# Substitutions in a nanobody against a bacterial MIP18 family-like domain-containing protein

The target, a bacterial MIP18 family-like domain-containing protein: MRTELNEVEKRVVEELKKVKDPETGSDIVSLGLVYGMTIEGSYAEIWVSFARRLNVCPFCKAIGWTMIDKITRDIVARLEAMGFRRIKVVESINPSIAYYGGEEEG

The starting nanobody, numbered sequentially along its chain: EVQLVESGGGLVQAGGSLRLSCAASGSISSENLRGWYRQAPGKQRVVVASIDSDGSTLYSNSVKGRFTISRDNAKNTVYLQMNSLKPEDTAVYYCWLTLENLKNYWGQGTQVTVSS

This is the structural model for those sequences.
């Protein structure tokens, strides 16, 4: 497998660096919140590490969910502007947990 | 160049056990190895187990108590111990890793078939 990023993948990384954490003002790549990505044609899947940010019970903290929603929406909007048609944002330590673009109903 | 080699799959009777291995090539640290997903024919891929760089593990509900993920940094390898196998565990199992360029990579997979 090749380890070099193609031009689309490089641009995705550049766009992710523009996504700011609203509490710190720093971008999510510098904060180590972006844990991986998978880009296949018009499909983009971004792996994020929100669970570590939310302490012991990240699902239970309403303030943390507001931050997650803002960051997730910014990621999605930027990827949509690049032309991606299917977008997922998932938890890095359990990619079955989707913050956006989870499995279709059923 | 990245190479992932999954091994340890095969045919096993229900209730049996298998141990999958995922070895990463040369310059790649086992800390980049993230876990295992599986894909059955005609179905979406699903993560079954993951392990973080600090050793924290996570399991899907369907495999909790039956599967164990572990990492051996000296061998640059991640393992999946699968016990009490069921026919519904039949799938191709893939390991994956993420490099510092943030891109995910996975191998060719290893077939696990559980007969009743």
């Amino acid at each position: 497998m090749r380890t070099e990023l193609n031009e689309v993948e490089k641009r995705v990384v550049e766009e992710l660096k523009k996504v700011k954490d609203p509490e710190t003002g720093s971008d999510i790549v510098s904060l180590g919140l972006v844990y991986g990505m998978t880009i296949e044609g018009s499909y983009a899947e971004i792996w994020v590490s929100f669970a570590r940010r939310l302490n012991v019970c990240p699902f239970c903290k309403a303030i943390g969910w507001t931050m997650i929603d803002k960051i997730t929406r910014d990621i999605v909007a930027r990827l949509e502007a690049m032309g991606f048609r299917r977008i997922k944002v998932v938890e890095s330590i359990n990619p079955s947990i989707a913050y956006y673009g989870g499995e279709e109903e059923g | 160049e990245v190479q992932l080699v999954e091994s340890g799959g095969g045919l096993v009777q229900a209730g049996g056990s298998l141990r999958l291995s995922c070895a990463a090539s040369g310059s790649i640290s086992s800390e980049n190895l993230r876990g295992w997903y599986r894909q059955a024919p005609g179905k979406q891929r699903v993560v079954v187990a993951s392990i973080d760089s600090d050793g924290s593990t996570l399991y899907s509900n369907s495999v909790k108590g039956r599967f164990t993920i572990s990492r051996d940094n000296a061998k640059n390898t991640v393992y999946l111990q699968m016990n009490s196998l069921k026919p519904e565990d039949t799938a191709v199992y893939y390991c994956w890793l993420t490099l510092e360029n943030l891109k995910n990579y996975w191998g060719q997979g290893t077939q696990v078939t559980v007969s009743s």

Every structure and binding effect described here is a computational prediction, not a measurement.

## Round 1: N101R

N101R made predicted binding weaker than in the starting design, which remained the template (the best design so far). In CDR3, N101 had hydrogen-bonded to the backbone of target T3 and rested against L5. The variant could not be placed reliably, but the long, charged arginine may have been unable to mimic that short-range bond.

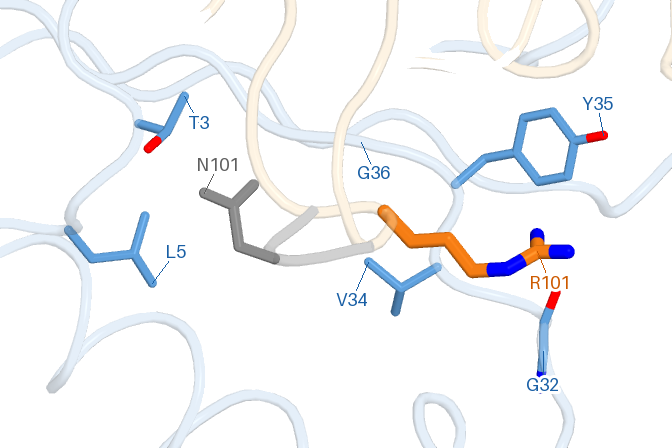
N101R overlaid on the template's pose near target T3 and L5, with the old side chain in gray, the new one in orange and target residues in blue. Throughout, dashed lines are the polar contacts of just the one model drawn; the text counts only contacts that most of the models share.

## Round 2: N101A

With N101A, the modelled complex seemed more loosely bound, and the template was kept. Again no dependable pose emerged. Alanine is small but has no side-chain group to bond with target T3, so both results suggested a need for asparagine's amide at asparagine's reach.

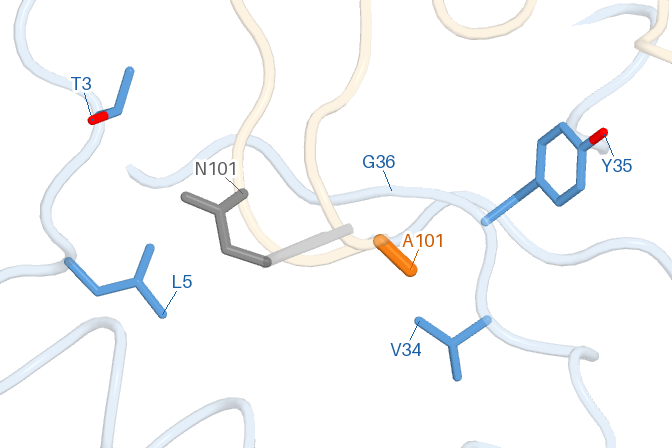
N101A overlaid on the template's pose near target T3 and L5.

## Round 3: L58E/N104Q

The L58E/N104Q variant was predicted to bind about as tightly as the template, and was not adopted. In CDR2, position 58 traded contact with target I93 and N94 for a salt bridge to R52. In CDR3, Q104 still touched target G36 and W47 but lost asparagine's hydrogen bonds to the M37 backbone and T38. Gains and losses may have cancelled.

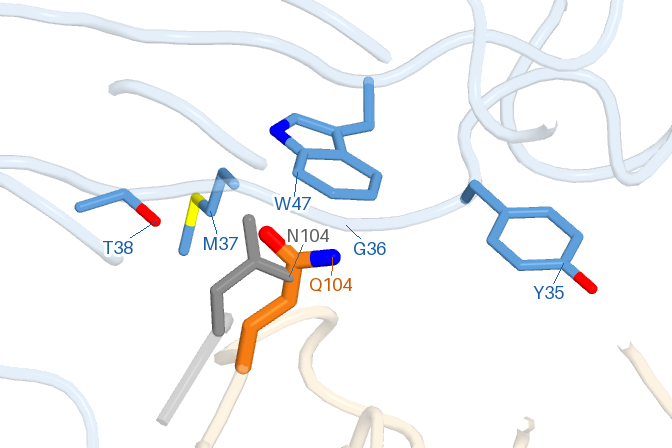
N104Q beside target G36, M37, T38 and W47.

## Round 4: N104K

N104K impaired predicted binding and was dropped. Asparagine had lain across target G36, M37 and W47, on the β-strands. The lysine variant's pose was uncertain, though a charge would plausibly be costly to bury on this largely nonpolar patch.

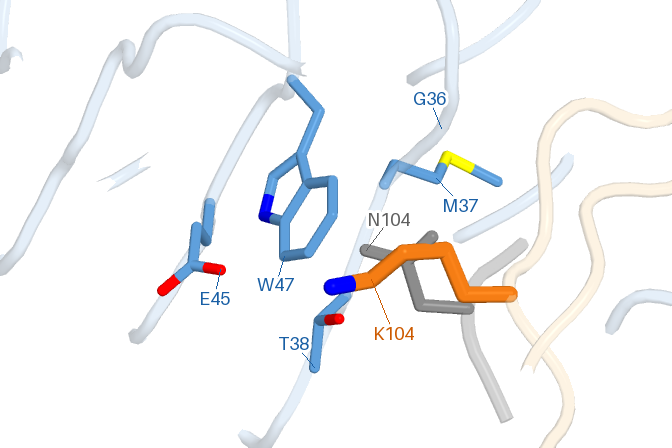
N104K beside target G36, M37, T38, E45 and W47.

## Round 5: N104I

N104I strengthened predicted binding and became the new template. Isoleucine kept the contacts with target G36, M37 and W47 and the backbone hydrogen bond to M37, while giving up the bond to T38. Covering the patch with a hydrophobic, strand-favoring side chain was apparently worth more than that polar contact.

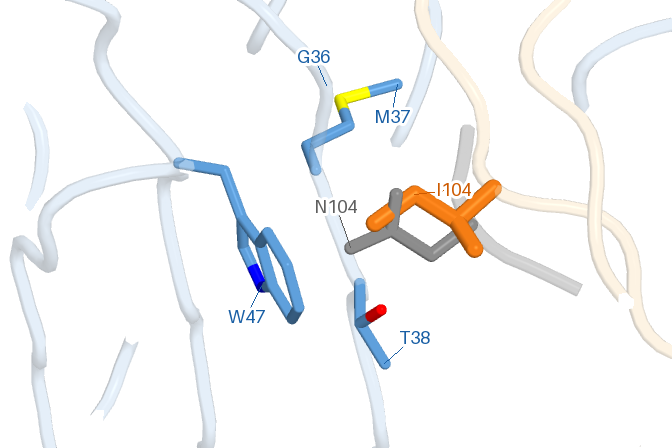
N104I beside target G36, M37, T38 and W47.

## Round 6: R34Q

With R34Q, the complex seemed far more loosely bound in the model, so arginine stayed. This CDR1 residue had only grazed target Y35, and the variant gave no trustworthy pose. So light a contact did not explain so large a loss.

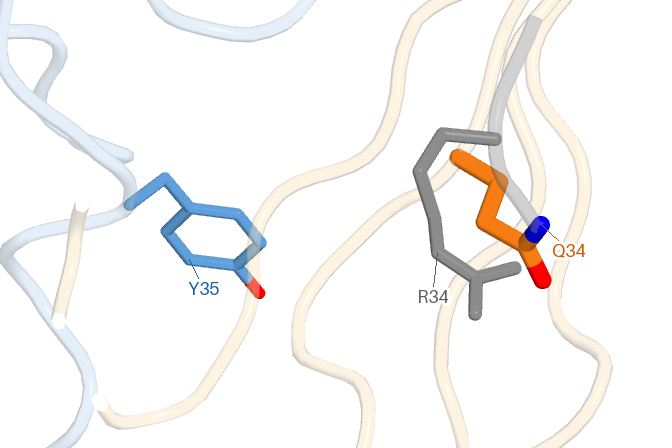
R34Q near target Y35.

## Round 7: I104E

The I104E variant was expected to bind far less tightly than the template and was discarded. Isoleucine had covered target G36, M37 and W47, whereas the glutamate variant could not be positioned with confidence. Together with lysine, this suggested that the patch disfavored charge of either sign.

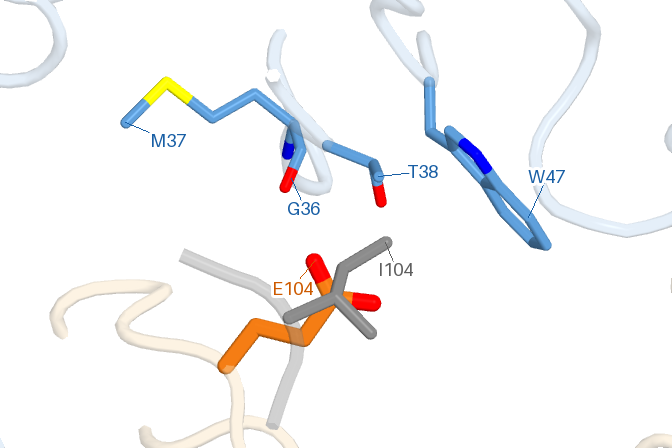
I104E overlaid on the template's pose near target G36, M37, T38 and W47.

## Round 8: L58F

L58F enhanced predicted binding and joined N104I in the template. By this stage, the CDR2 leucine only brushed target I93, while phenylalanine lay against both I93 and N94. Its broad ring probably covered this loop more fully.

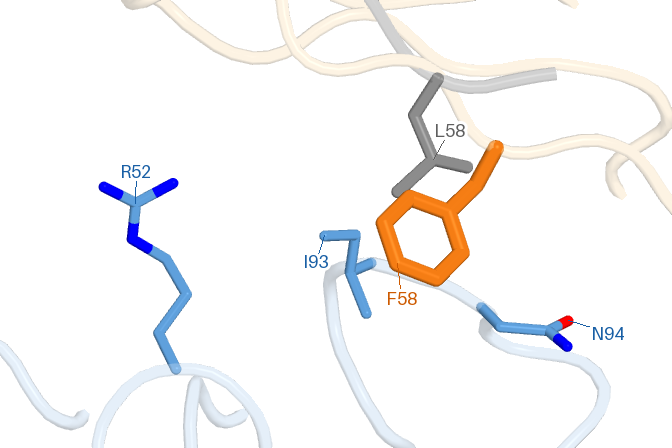
L58F beside target R52, I93 and N94.

## Round 9: N32R/L102M

N32R/L102M made predicted binding much stronger, and both substitutions were carried forward. In CDR1, N32 had made no consistent contact, but arginine settled against target Y35, as did binder D52. In CDR3, M102 kept leucine's contact with target V34 and its backbone bond to M37, and also reached V13 and V29.

Flexible methionine suits such a cluster of valines, and arginine pairs well with aromatic rings. Neither was tested alone, so the gain belonged to the pair.

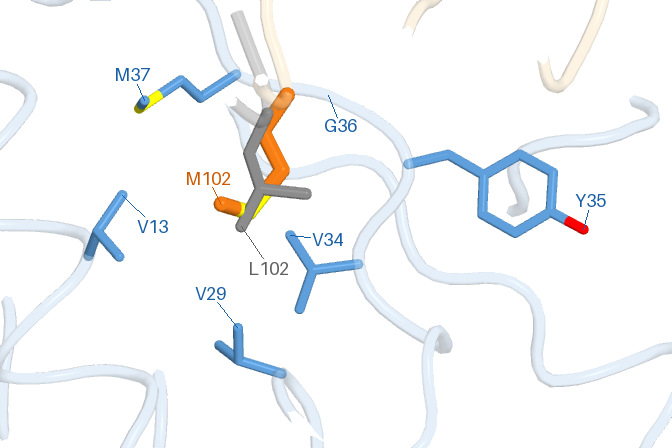
L102M among target V13, V29, V34 and M37.

## Round 10: D52N

With D52N, the predicted complex seemed looser, and the template stood. The CDR2 aspartate had formed a salt bridge with target R52 and both touched and hydrogen-bonded to Y35. Asparagine retained only a faint contact with Y35. Since the two side chains are nearly the same shape, the missing charge was the likely cause.

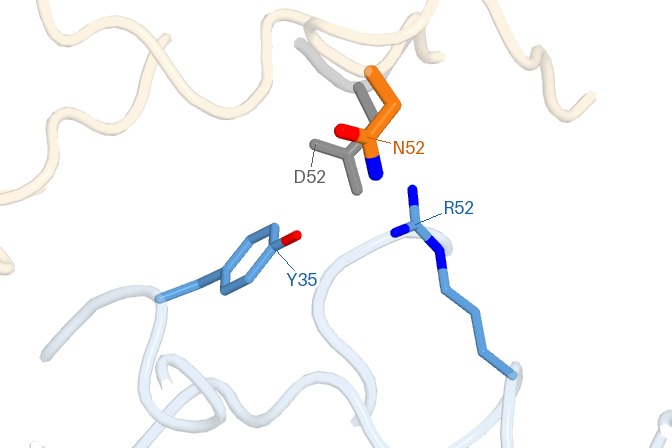
D52N near target Y35 and R52.

## Round 11: Y105S

The Y105S variant was predicted to bind less tightly and was set aside. At the end of CDR3, tyrosine had lain against target M1 and R2 and hydrogen-bonded to the R2 backbone. Serine scarcely reached M1, and was presumably too short to hold the target's N-terminus. New contacts from binder R32 to target G32 did not compensate.

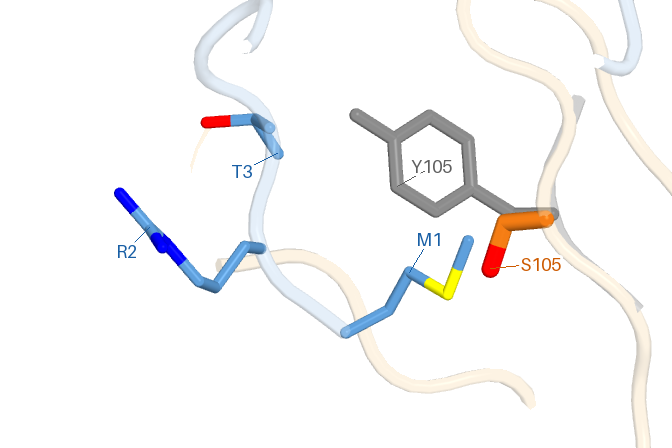
Y105S beside target M1, R2 and T3.

## Round 12: I104Q/Y105I

I104Q/Y105I impaired predicted binding, leaving the template unchanged. Q104 kept isoleucine's contacts and added hydrogen bonds to the target's M37 backbone and T38. I105 touched target M1 and T3 but lost tyrosine's bond to R2. The pose also shifted, separating binder L33 and S50 from the target loop around I93. Either substitution could have been responsible.

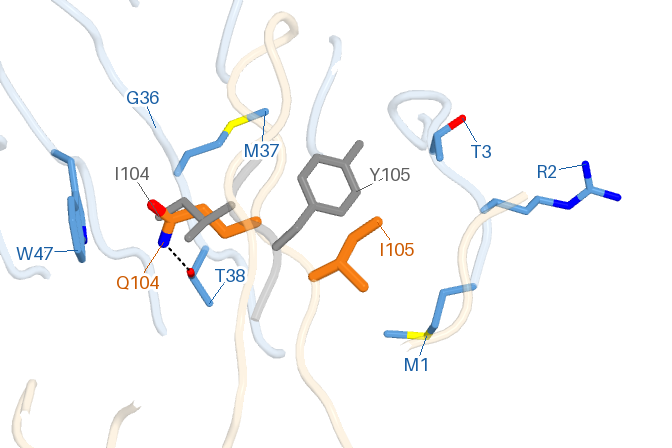
I104Q/Y105I beside target M1, R2, T3, G36, M37, T38 and W47.

## Round 13: K103T

K103T made predicted binding much weaker and was not kept. This CDR3 lysine had run along target T3 and L5 and formed a salt bridge with E9 on the adjoining helix. Threonine only skimmed R2 and L5, apparently lacking both the length and the charge for this site.

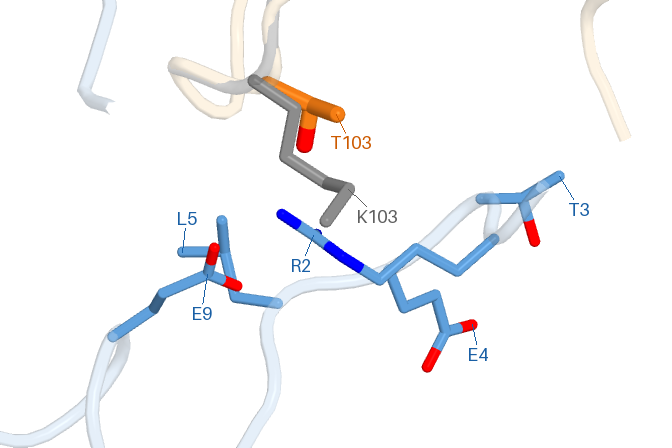
K103T near target R2, T3, L5 and E9.

## Round 14: F58V/N101V

With F58V/N101V, the modelled complex seemed much more loosely bound, and neither substitution was retained. V58 touched target I93 but no longer N94, while V101 lost the hydrogen bond to T3 and made only slight contact with L5. Binder D52 also let go of target Y35. Both losses echoed earlier rounds, but their shares could not be separated.

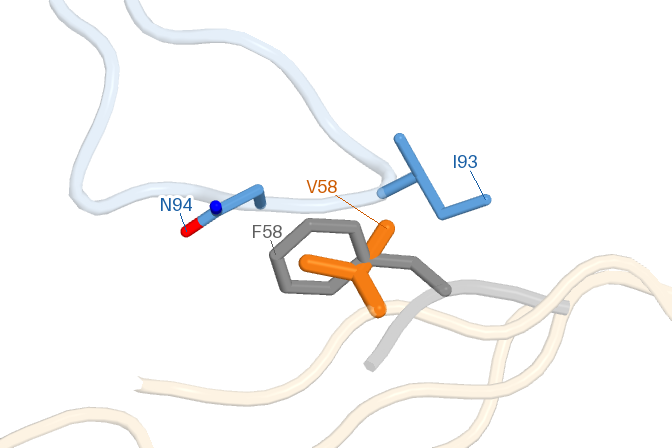
F58V beside target I93 and N94.

## Round 15: L33I/D54N

The L33I/D54N variant was expected to bind far less tightly, so the template held. In CDR1, L33 had nestled among target Y35, W47, S92 and I93, and in CDR2, D54 had formed a salt bridge with target R52. Neither replacement made lasting contact. The pose moved, costing binder R32 its contact with target Y35 and binder S50 its bond to I93. Altered branching, lost charge or both may have unseated the binder.

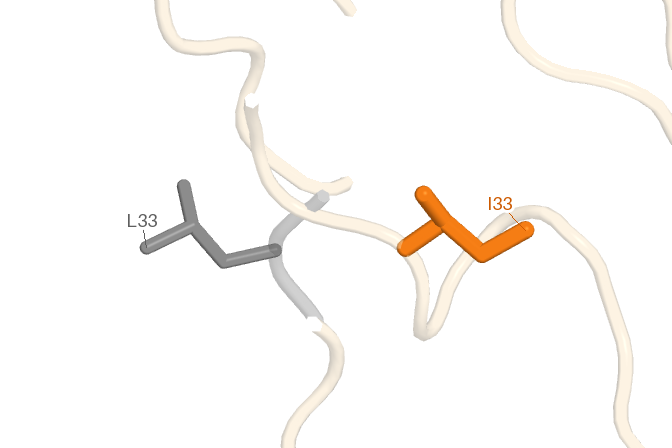
L33I with the old binder overlaid on the new pose, where no target residue is close enough to be drawn.

## Round 16: D54G

D54G impaired predicted binding and was also left out. Glycine removed the salt bridge to target R52, and binder D52 lost its hold on target Y35. This suggested that D54 mattered in its own right, both pairing with the arginine and perhaps steadying CDR2.

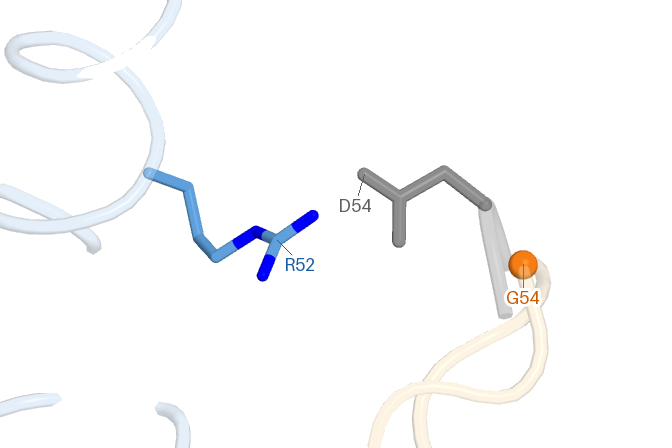
D54G near target R52.

## Round 17: D52Q

D52Q made predicted binding much weaker and was not adopted. Glutamine hydrogen-bonded to target Y35 and R52 and touched I93, but could not form aspartate's salt bridge. As with asparagine, a neutral amide seemed a poor stand-in for the charge, although the contacts did not explain why the loss was larger here.

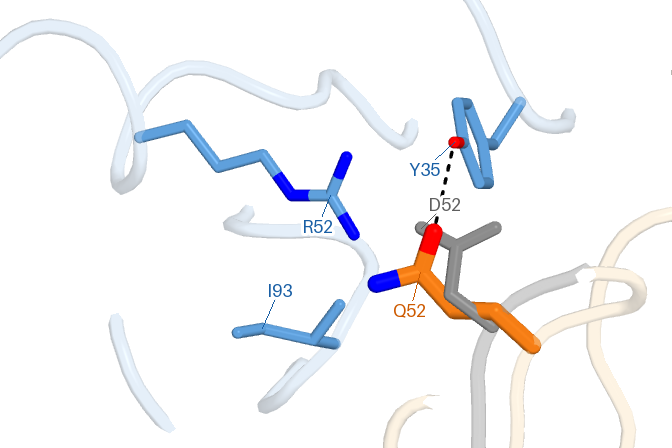
D52Q beside target Y35, R52 and I93.

## The final design

The best design carried N32R/L58F/L102M/N104I. It was predicted to bind far better than the starting nanobody, with moderate confidence in the modelled interface.

Its sequence: EVQLVESGGGLVQAGGSLRLSCAASGSISSERLRGWYRQAPGKQRVVVASIDSDGSTFYSNSVKGRFTISRDNAKNTVYLQMNSLKPEDTAVYYCWLTLENMKIYWGQGTQVTVSS

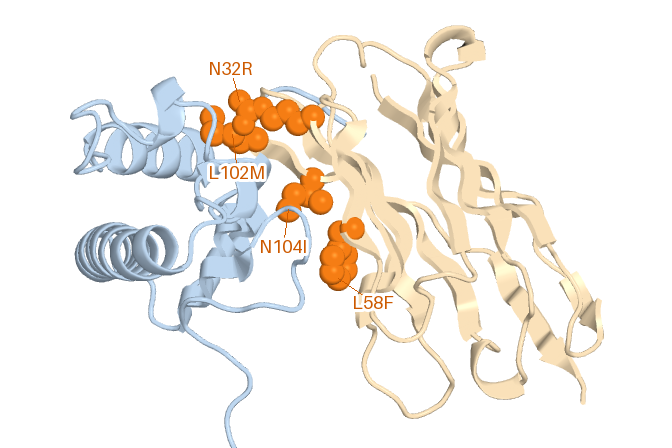
The final complex, with the target in pale blue, the binder in pale orange and the side chains that differ from the start as orange spheres.

## What this target wants from a binder

The predictions favored hydrophobic coverage across the middle of the site: isoleucine at binder position 104 over target G36, M37 and W47, and phenylalanine at 58 against target I93 and N94. Methionine at 102, reaching the target's valines, and arginine at 32, against target Y35, were favored as a pair.

Around that core, they favored keeping specific polar partners. Binder D52 and D54 supplied negative charge for target R52, and binder K103 supplied a long, positive side chain for target E9. The target's N-terminal backbone was held by the amide of N101 and by the large Y105. Binder R34 was worth keeping for reasons the contacts left unclear, and L33 probably was too, though it was never changed alone.

The predictions argued against putting a charge at 104, neutralizing either aspartate, replacing N101, or shortening the side chains at 103 and 105.